# Substitutions in an antibody Fv modelled against a Listeria Nudix hydrolase

Target, a Nudix hydrolase domain-containing protein from Listeria: MYTYQDSLGNTVSISFDIQQEADDVLVIAQFHDAWLFTTHKSRGIEFPGGKGEPGETNAETARRETMEETGAKLDKLHVIAQYEVKTVERIFSKRVYLAKVASFVNQVDYMETLGPKLIAGDLAGIVQQESFSFFYAR

Starting Fv: VH: EVQLQESGPGLVKPSQSLSLTCTVTGYSITRGDELNWLRQLPGNKLEWMGYIINKKAKLYNPSLKRRISITRDTSKNQFFLQLNSVTTEDTATYYCAREDVEKFYESDYWGQGTSVTVSS VL: DIQMTQTTSSLSASLGDRVTISCRASQDIDGFLNWYQQKPDGTVKLLIYYADRLRSGVPSRFSGSGSGTDYSLTISNLDQDDIATYFCQQSANEVETFGGGTKLEIK

The site centers on the target stretch from Lys73 to Ile80, flanked by Phe16, Arg63, Arg95, Tyr97, Lys100 and the C-terminus. It combines basic side chains with hydrophobic patches and accessible backbone. Antibody residues are marked HC (heavy chain) or LC (light chain) and numbered sequentially along each chain; unmarked residues belong to the target.

All structures and changes in binding come from computation, not experiment. Each variant is compared with the template, the best design up to that point.

## HC Phe104→Met

HC Phe104, in CDR-H3, packs against His78, Ala99 and Lys100. Methionine is predicted to be advantageous, and the variant becomes the template. HC Met104 lies against Asp75, Lys76 and His78. Elsewhere, CDR-H2 gains contacts with Ile18 but loses one with Ile80, and HC Glu102 loses a hydrogen bond to Lys100. A flexible side chain probably fits this uneven surface better than a rigid ring.

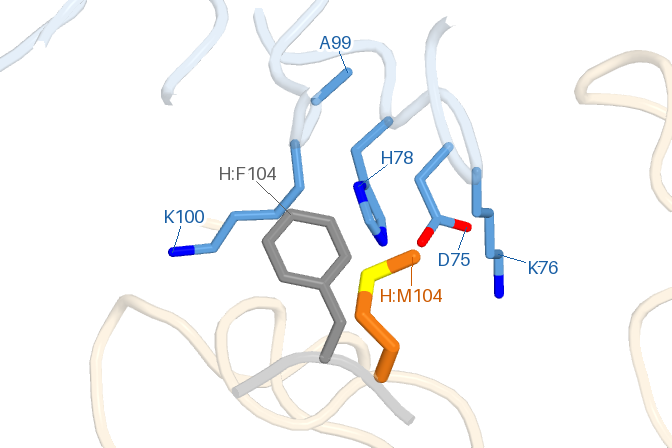
HC Phe104→Met near Asp75, Lys76, His78 and Lys100, with the old side chain gray, the new one orange and target residues blue. Each close-up shows one of several predicted models, with close polar atoms joined by dashes; the description keeps to bonds found in a majority of the models.

## HC Lys56→Trp

HC Lys56, in CDR-H2, rests on Phe16. Tryptophan is predicted to be harmless but no better, so the template stands. The indole also rests on Phe16, while two distant contacts, with Lys76 and Glu60, lapse. This patch apparently accepts a large aromatic group without rewarding it.

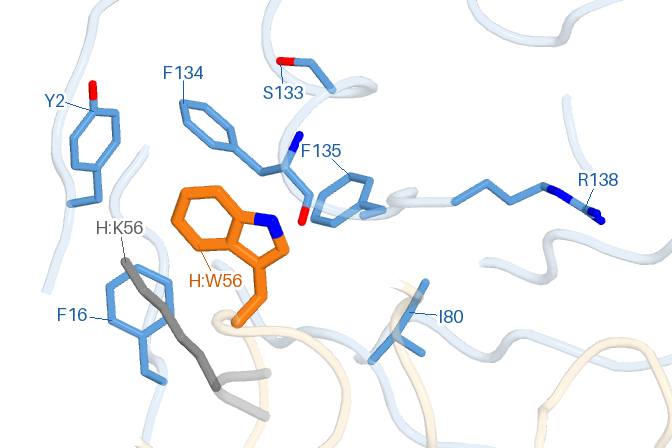
HC Lys56→Trp beside Tyr2, Phe16, Phe134 and Arg138.

## HC Lys56→Arg

Here arginine replaces the same lysine on Phe16. The prediction is essentially unchanged, and lysine stays. HC Arg56 keeps the packing and adds a hydrogen bond to the Phe134 backbone. Such a bond may do little more than replace one with water.

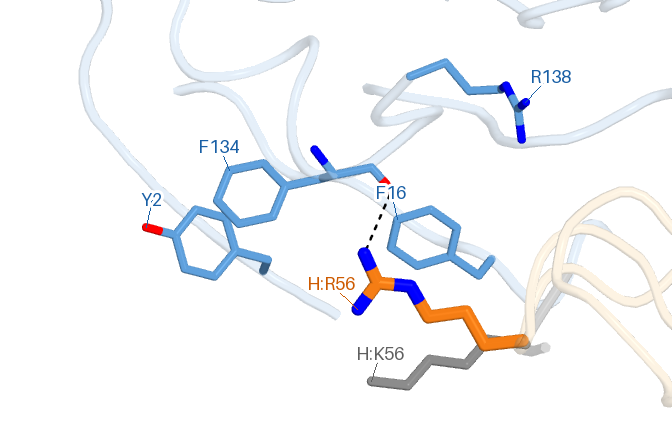
HC Lys56→Arg with Tyr2, Phe16, Phe134 and Arg138.

## HC Glu99→Asp and LC Glu94→Tyr

HC Glu99, in CDR-H3, forms a salt bridge with Lys76 and a hydrogen bond with His78. LC Glu94, in CDR-L3, pairs with Arg95, hydrogen-bonds to Tyr97 and packs on Val79 and Tyr97. Together the substitutions are predicted to be severely damaging and are dropped. No reliable binding arrangement emerges. One shortens an acid and the other trades an acid for a ring, so either could disrupt a salt bridge.

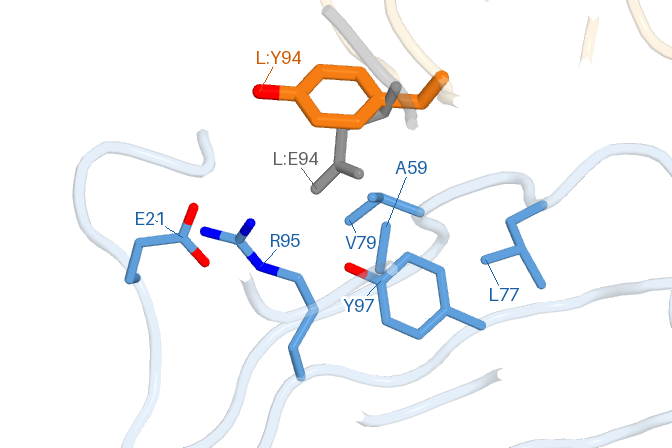
LC Glu94→Tyr among Val79, Arg95 and Tyr97.

## HC Ala57→Leu

The methyl group of HC Ala57, in CDR-H2, touches Ile80. Leucine brings a large predicted loss, and alanine is retained. The complex cannot be modelled with confidence. Although leucine suits a hydrophobic neighbor chemically, there is probably no room for it where the loop runs this close to the target.

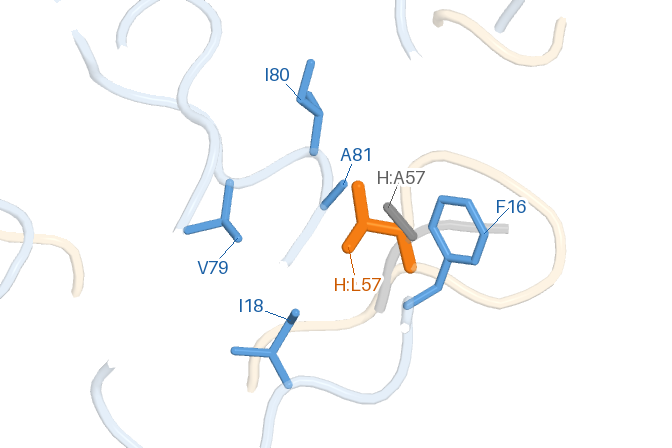
HC Ala57→Leu near Phe16, Ile18 and Ile80.

## LC Glu94→Asp

LC Glu94 engages Arg95, Tyr97 and Val79, with the like-charged Glu21 nearby. Shortening it to aspartate is predicted to be helpful, and this variant becomes the template. All those contacts persist. LC Tyr50 gains a hydrogen bond to the Lys76 backbone and LC Asn93 one to Thr57, while LC Asp30 releases Lys73 and LC Ala92 releases Arg63. The shorter acid may let the light chain settle more favorably while preserving the charge pair.

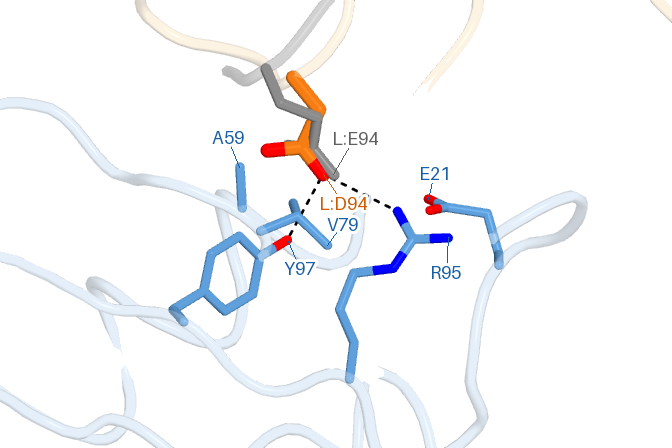
LC Glu94→Asp with Glu21, Val79, Arg95 and Tyr97.

## HC Arg31→Pro

HC Arg31, in CDR-H1, only grazes Ala137. Proline is predicted to be tolerated, without benefit, and is not adopted. It makes no lasting contact, and HC Lys56 loses a hydrogen bond to Tyr2. This edge of the interface seems to contribute little.

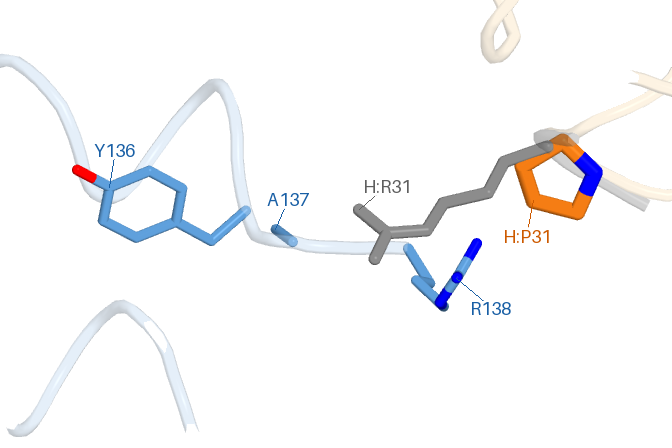
HC Arg31→Pro beside Tyr136, Ala137 and Arg138.

## HC Lys56→Arg with LC Asp94 in place

In this template HC Lys56 both packs on Phe16 and hydrogen-bonds to Tyr2. Arginine yields neither a predicted gain nor a loss, leaving the template as it is. It keeps Phe16 and exchanges Tyr2 for the Phe134 backbone, apparently an even trade.

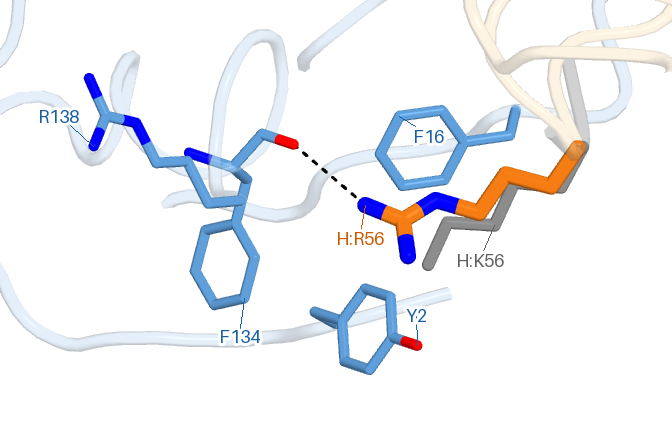
HC Lys56→Arg near Tyr2, Phe16 and Phe134.

## HC Met104→Phe

This substitution restores the original ring where HC Met104 now touches Asp75 and Lys100. The reversal is predicted to be harmful, so methionine remains. HC Phe104 packs on His78 and Lys100, while HC Glu99 loses its packing on Lys76 and LC Tyr50 a hydrogen bond to Asp75. Methionine is thus favored in two backgrounds, plausibly because it adapts to its neighbors.

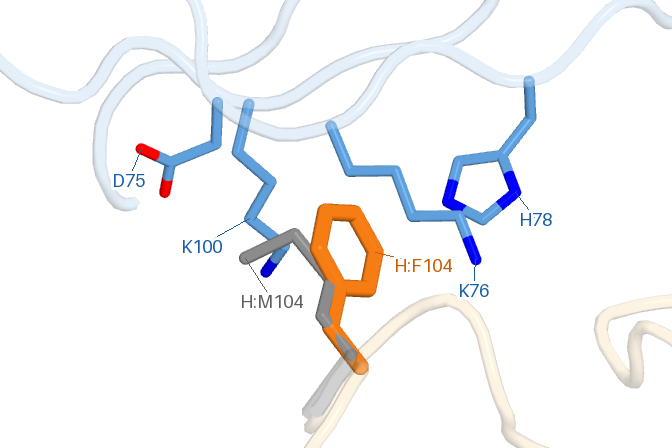
HC Met104→Phe with Asp75, Lys76, His78 and Lys100.

## HC Glu34→Asp

HC Glu34, in CDR-H1, forms a salt bridge with Lys76. Aspartate is predicted to be harmless, with no advantage, and glutamate is kept. The bridge survives, and HC Asp34 also hydrogen-bonds to and packs on His78. Light-chain contacts with Lys73 and Arg63 return, but some packing on Lys76 disappears. Either acid seems able to reach the flexible lysine.

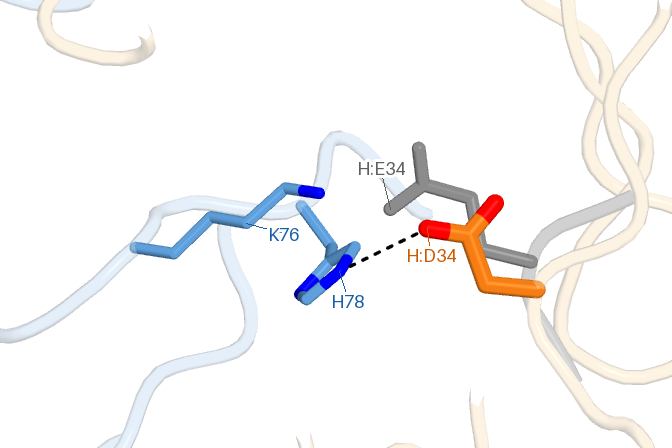
HC Glu34→Asp next to Lys76 and His78.

## LC Asp30→Tyr

LC Asp30, in CDR-L1, has no persistent target contact in the template. Tyrosine is predicted to be strongly damaging and is discarded. The ring merely brushes Glu60, and HC Tyr105 loses its packing on Lys76. These small changes do not explain so large an effect. Because LC Asp30 pairs with Lys73 in several other models, its charge may matter even without a steady bridge.

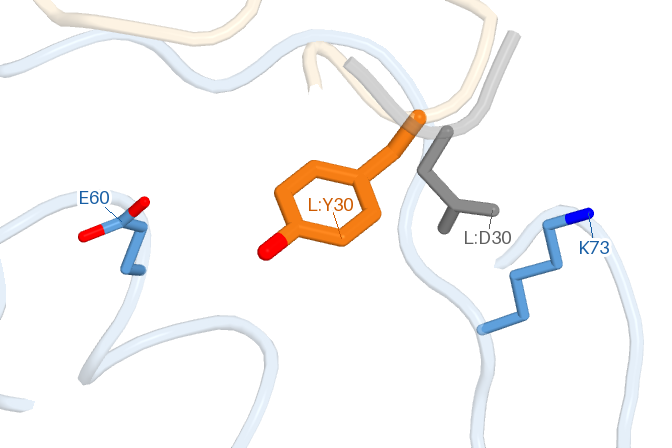
LC Asp30→Tyr near Glu60 and Lys73.

## HC Tyr51→Lys

HC Tyr51, in CDR-H2, hydrogen-bonds to the backbone of Val79. With lysine there is a predicted loss, and the template is unchanged. HC Lys51 finds no stable partner. The rigid ring probably holds its hydroxyl against the target strand in a way that a mobile, charged chain cannot.

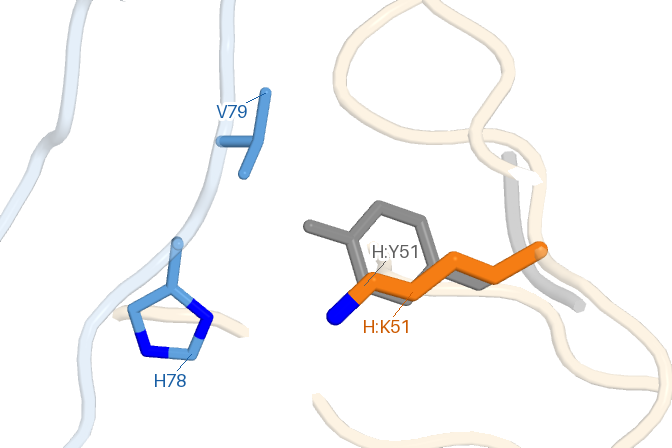
HC Tyr51→Lys beside His78 and Val79.

## LC Asn93→Ser and LC Asp94→Thr

LC Asn93 packs on and hydrogen-bonds to Thr57, while LC Asp94 holds Arg95, Tyr97 and Val79. The pair is predicted to be very harmful and is not carried forward. The modelling gives no dependable complex. Threonine is close to aspartate in size but cannot form a salt bridge, which suggests that charge matters, although the serine may share responsibility.

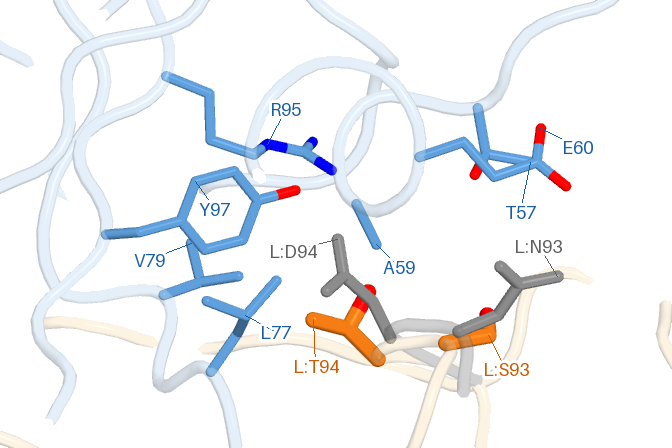
LC Asn93→Ser and LC Asp94→Thr with Thr57, Val79, Arg95 and Tyr97.

## HC Asn54→Ile and LC Asp94→Trp

HC Asn54, in CDR-H2, hydrogen-bonds to the Phe135 backbone, and LC Asp94 pairs with Arg95 beside Tyr97. A large predicted loss follows, so both residues are retained. The placement of the Fv is again uncertain. Isoleucine has no side-chain hydrogen-bonding group, and tryptophan is bulky and uncharged. Every variant lacking an acid at LC position 94 fares badly, but each carries a second substitution, so that acid's importance remains an inference.

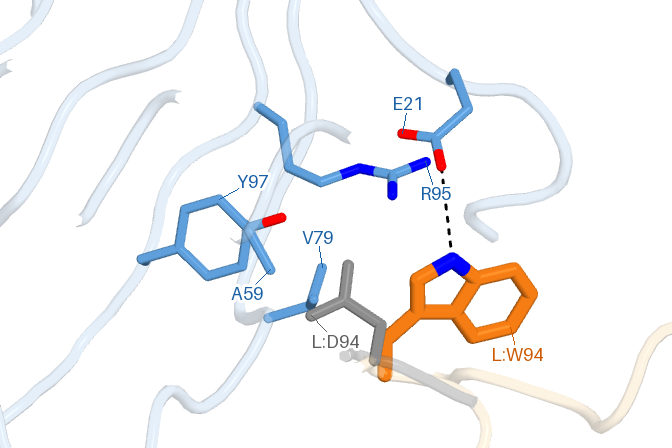
LC Asp94→Trp among Val79, Arg95 and Tyr97.

## LC Phe32→Val and LC Ser91→Thr

LC Phe32, in CDR-L1, leans on Arg63, whereas LC Ser91, in CDR-L3, makes no consistent contact. The combination is predicted to be advantageous and becomes the template. LC Val32 packs on Asp75 and LC Thr91 on Lys76. HC Tyr105 shifts from Lys76 to Asp75, adding a hydrogen bond, and LC Asp30 regains Lys73; HC Glu99 and HC Met104 each lose a packing contact. The compact, branched side chains may fit this target loop more closely, though neither can be credited alone.

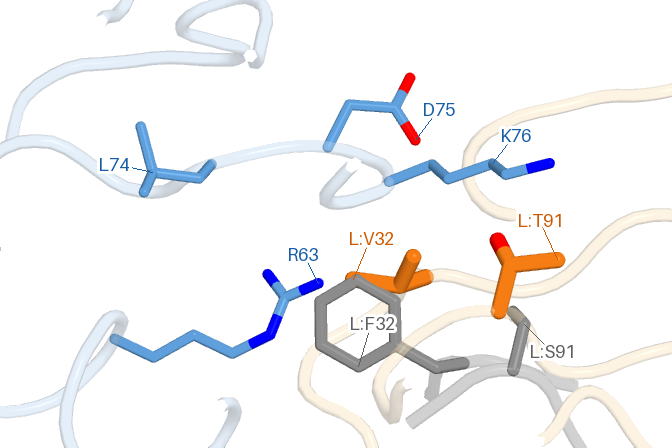
LC Phe32→Val and LC Ser91→Thr with Arg63, Asp75 and Lys76.

## HC Ile53→Leu and HC Lys56→Arg

HC Ile53, in CDR-H2, packs on His78 and Ile80. HC Lys56 contacts Tyr2 and Phe16, close to the like-charged Arg138. The two substitutions are predicted to be tolerated but offer no gain, and the template stands. Leucine preserves both packing contacts, arginine keeps only Phe16, and HC Ala57 loses touch with Phe16. Conserved size and chemistry probably account for the similar result.

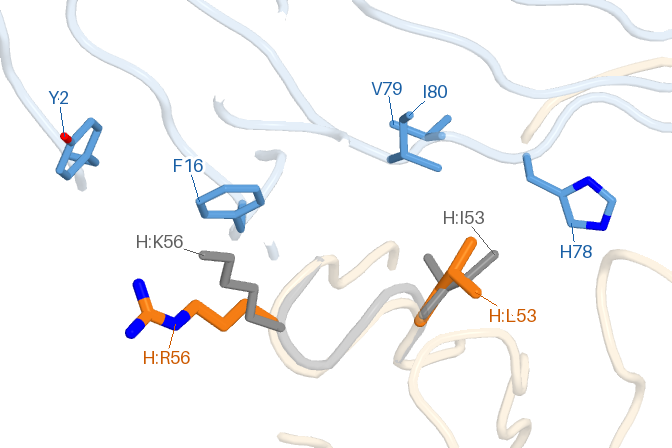
HC Ile53→Leu and HC Lys56→Arg with Tyr2, Phe16, His78 and Ile80.

## HC Lys56→Arg with LC Val32 and LC Thr91 in place

Arginine alone now replaces the lysine that contacts Tyr2 and Phe16. Predicted binding stays about level, so lysine is kept. HC Arg56 hydrogen-bonds to Tyr2 and packs on both rings, while HC Ala57 again loses Phe16. Packing on Phe16 is common to lysine, arginine and tryptophan, and the extra contacts seem to matter little.

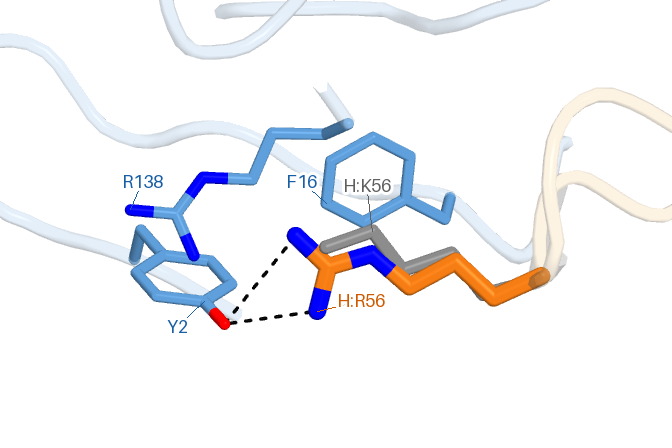
HC Lys56→Arg beside Tyr2, Phe16 and Arg138.

## The resulting design

The best design carries HC Phe104→Met, LC Phe32→Val, LC Ser91→Thr and LC Glu94→Asp. It shows a large predicted gain over the starting Fv, and its interface is modelled with confidence.

Final Fv: VH: EVQLQESGPGLVKPSQSLSLTCTVTGYSITRGDELNWLRQLPGNKLEWMGYIINKKAKLYNPSLKRRISITRDTSKNQFFLQLNSVTTEDTATYYCAREDVEKMYESDYWGQGTSVTVSS VL: DIQMTQTTSSLSASLGDRVTISCRASQDIDGVLNWYQQKPDGTVKLLIYYADRLRSGVPSRFSGSGSGTDYSLTISNLDQDDIATYFCQQTANDVETFGGGTKLEIK

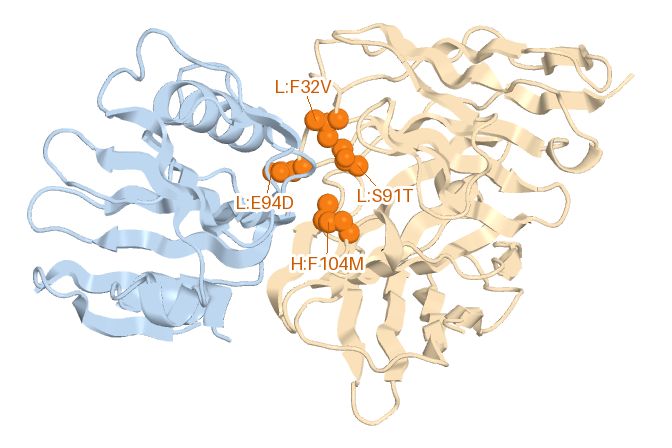
The whole final complex, with the target pale blue, the Fv pale orange and side chains that differ from the start as orange spheres.

## What the target wants from a binder

The predictions favor acids facing the target's basic residues. LC position 94 meets Arg95 and Tyr97, with aspartate preferred to glutamate, and LC Asp30 meets Lys73. Lys76 pairs with LC Glu96 and HC position 34, where either acid serves.

Around Asp75, Lys76 and His78, the models prefer modest side chains: flexible methionine at HC position 104, and LC Val32 together with LC Thr91. Along Val79 and Ile80, they favor tyrosine at HC position 51 for its backbone hydrogen bond, a branched hydrophobic residue at HC position 53 and small alanine at HC position 57. HC positions 31 and 56 accept every replacement tried, with no predicted gain.

The changes to avoid, on these predictions, are added bulk at HC position 57, tyrosine at LC position 30, lysine at HC position 51, phenylalanine at HC position 104 and, probably, any loss of the acid facing Arg95.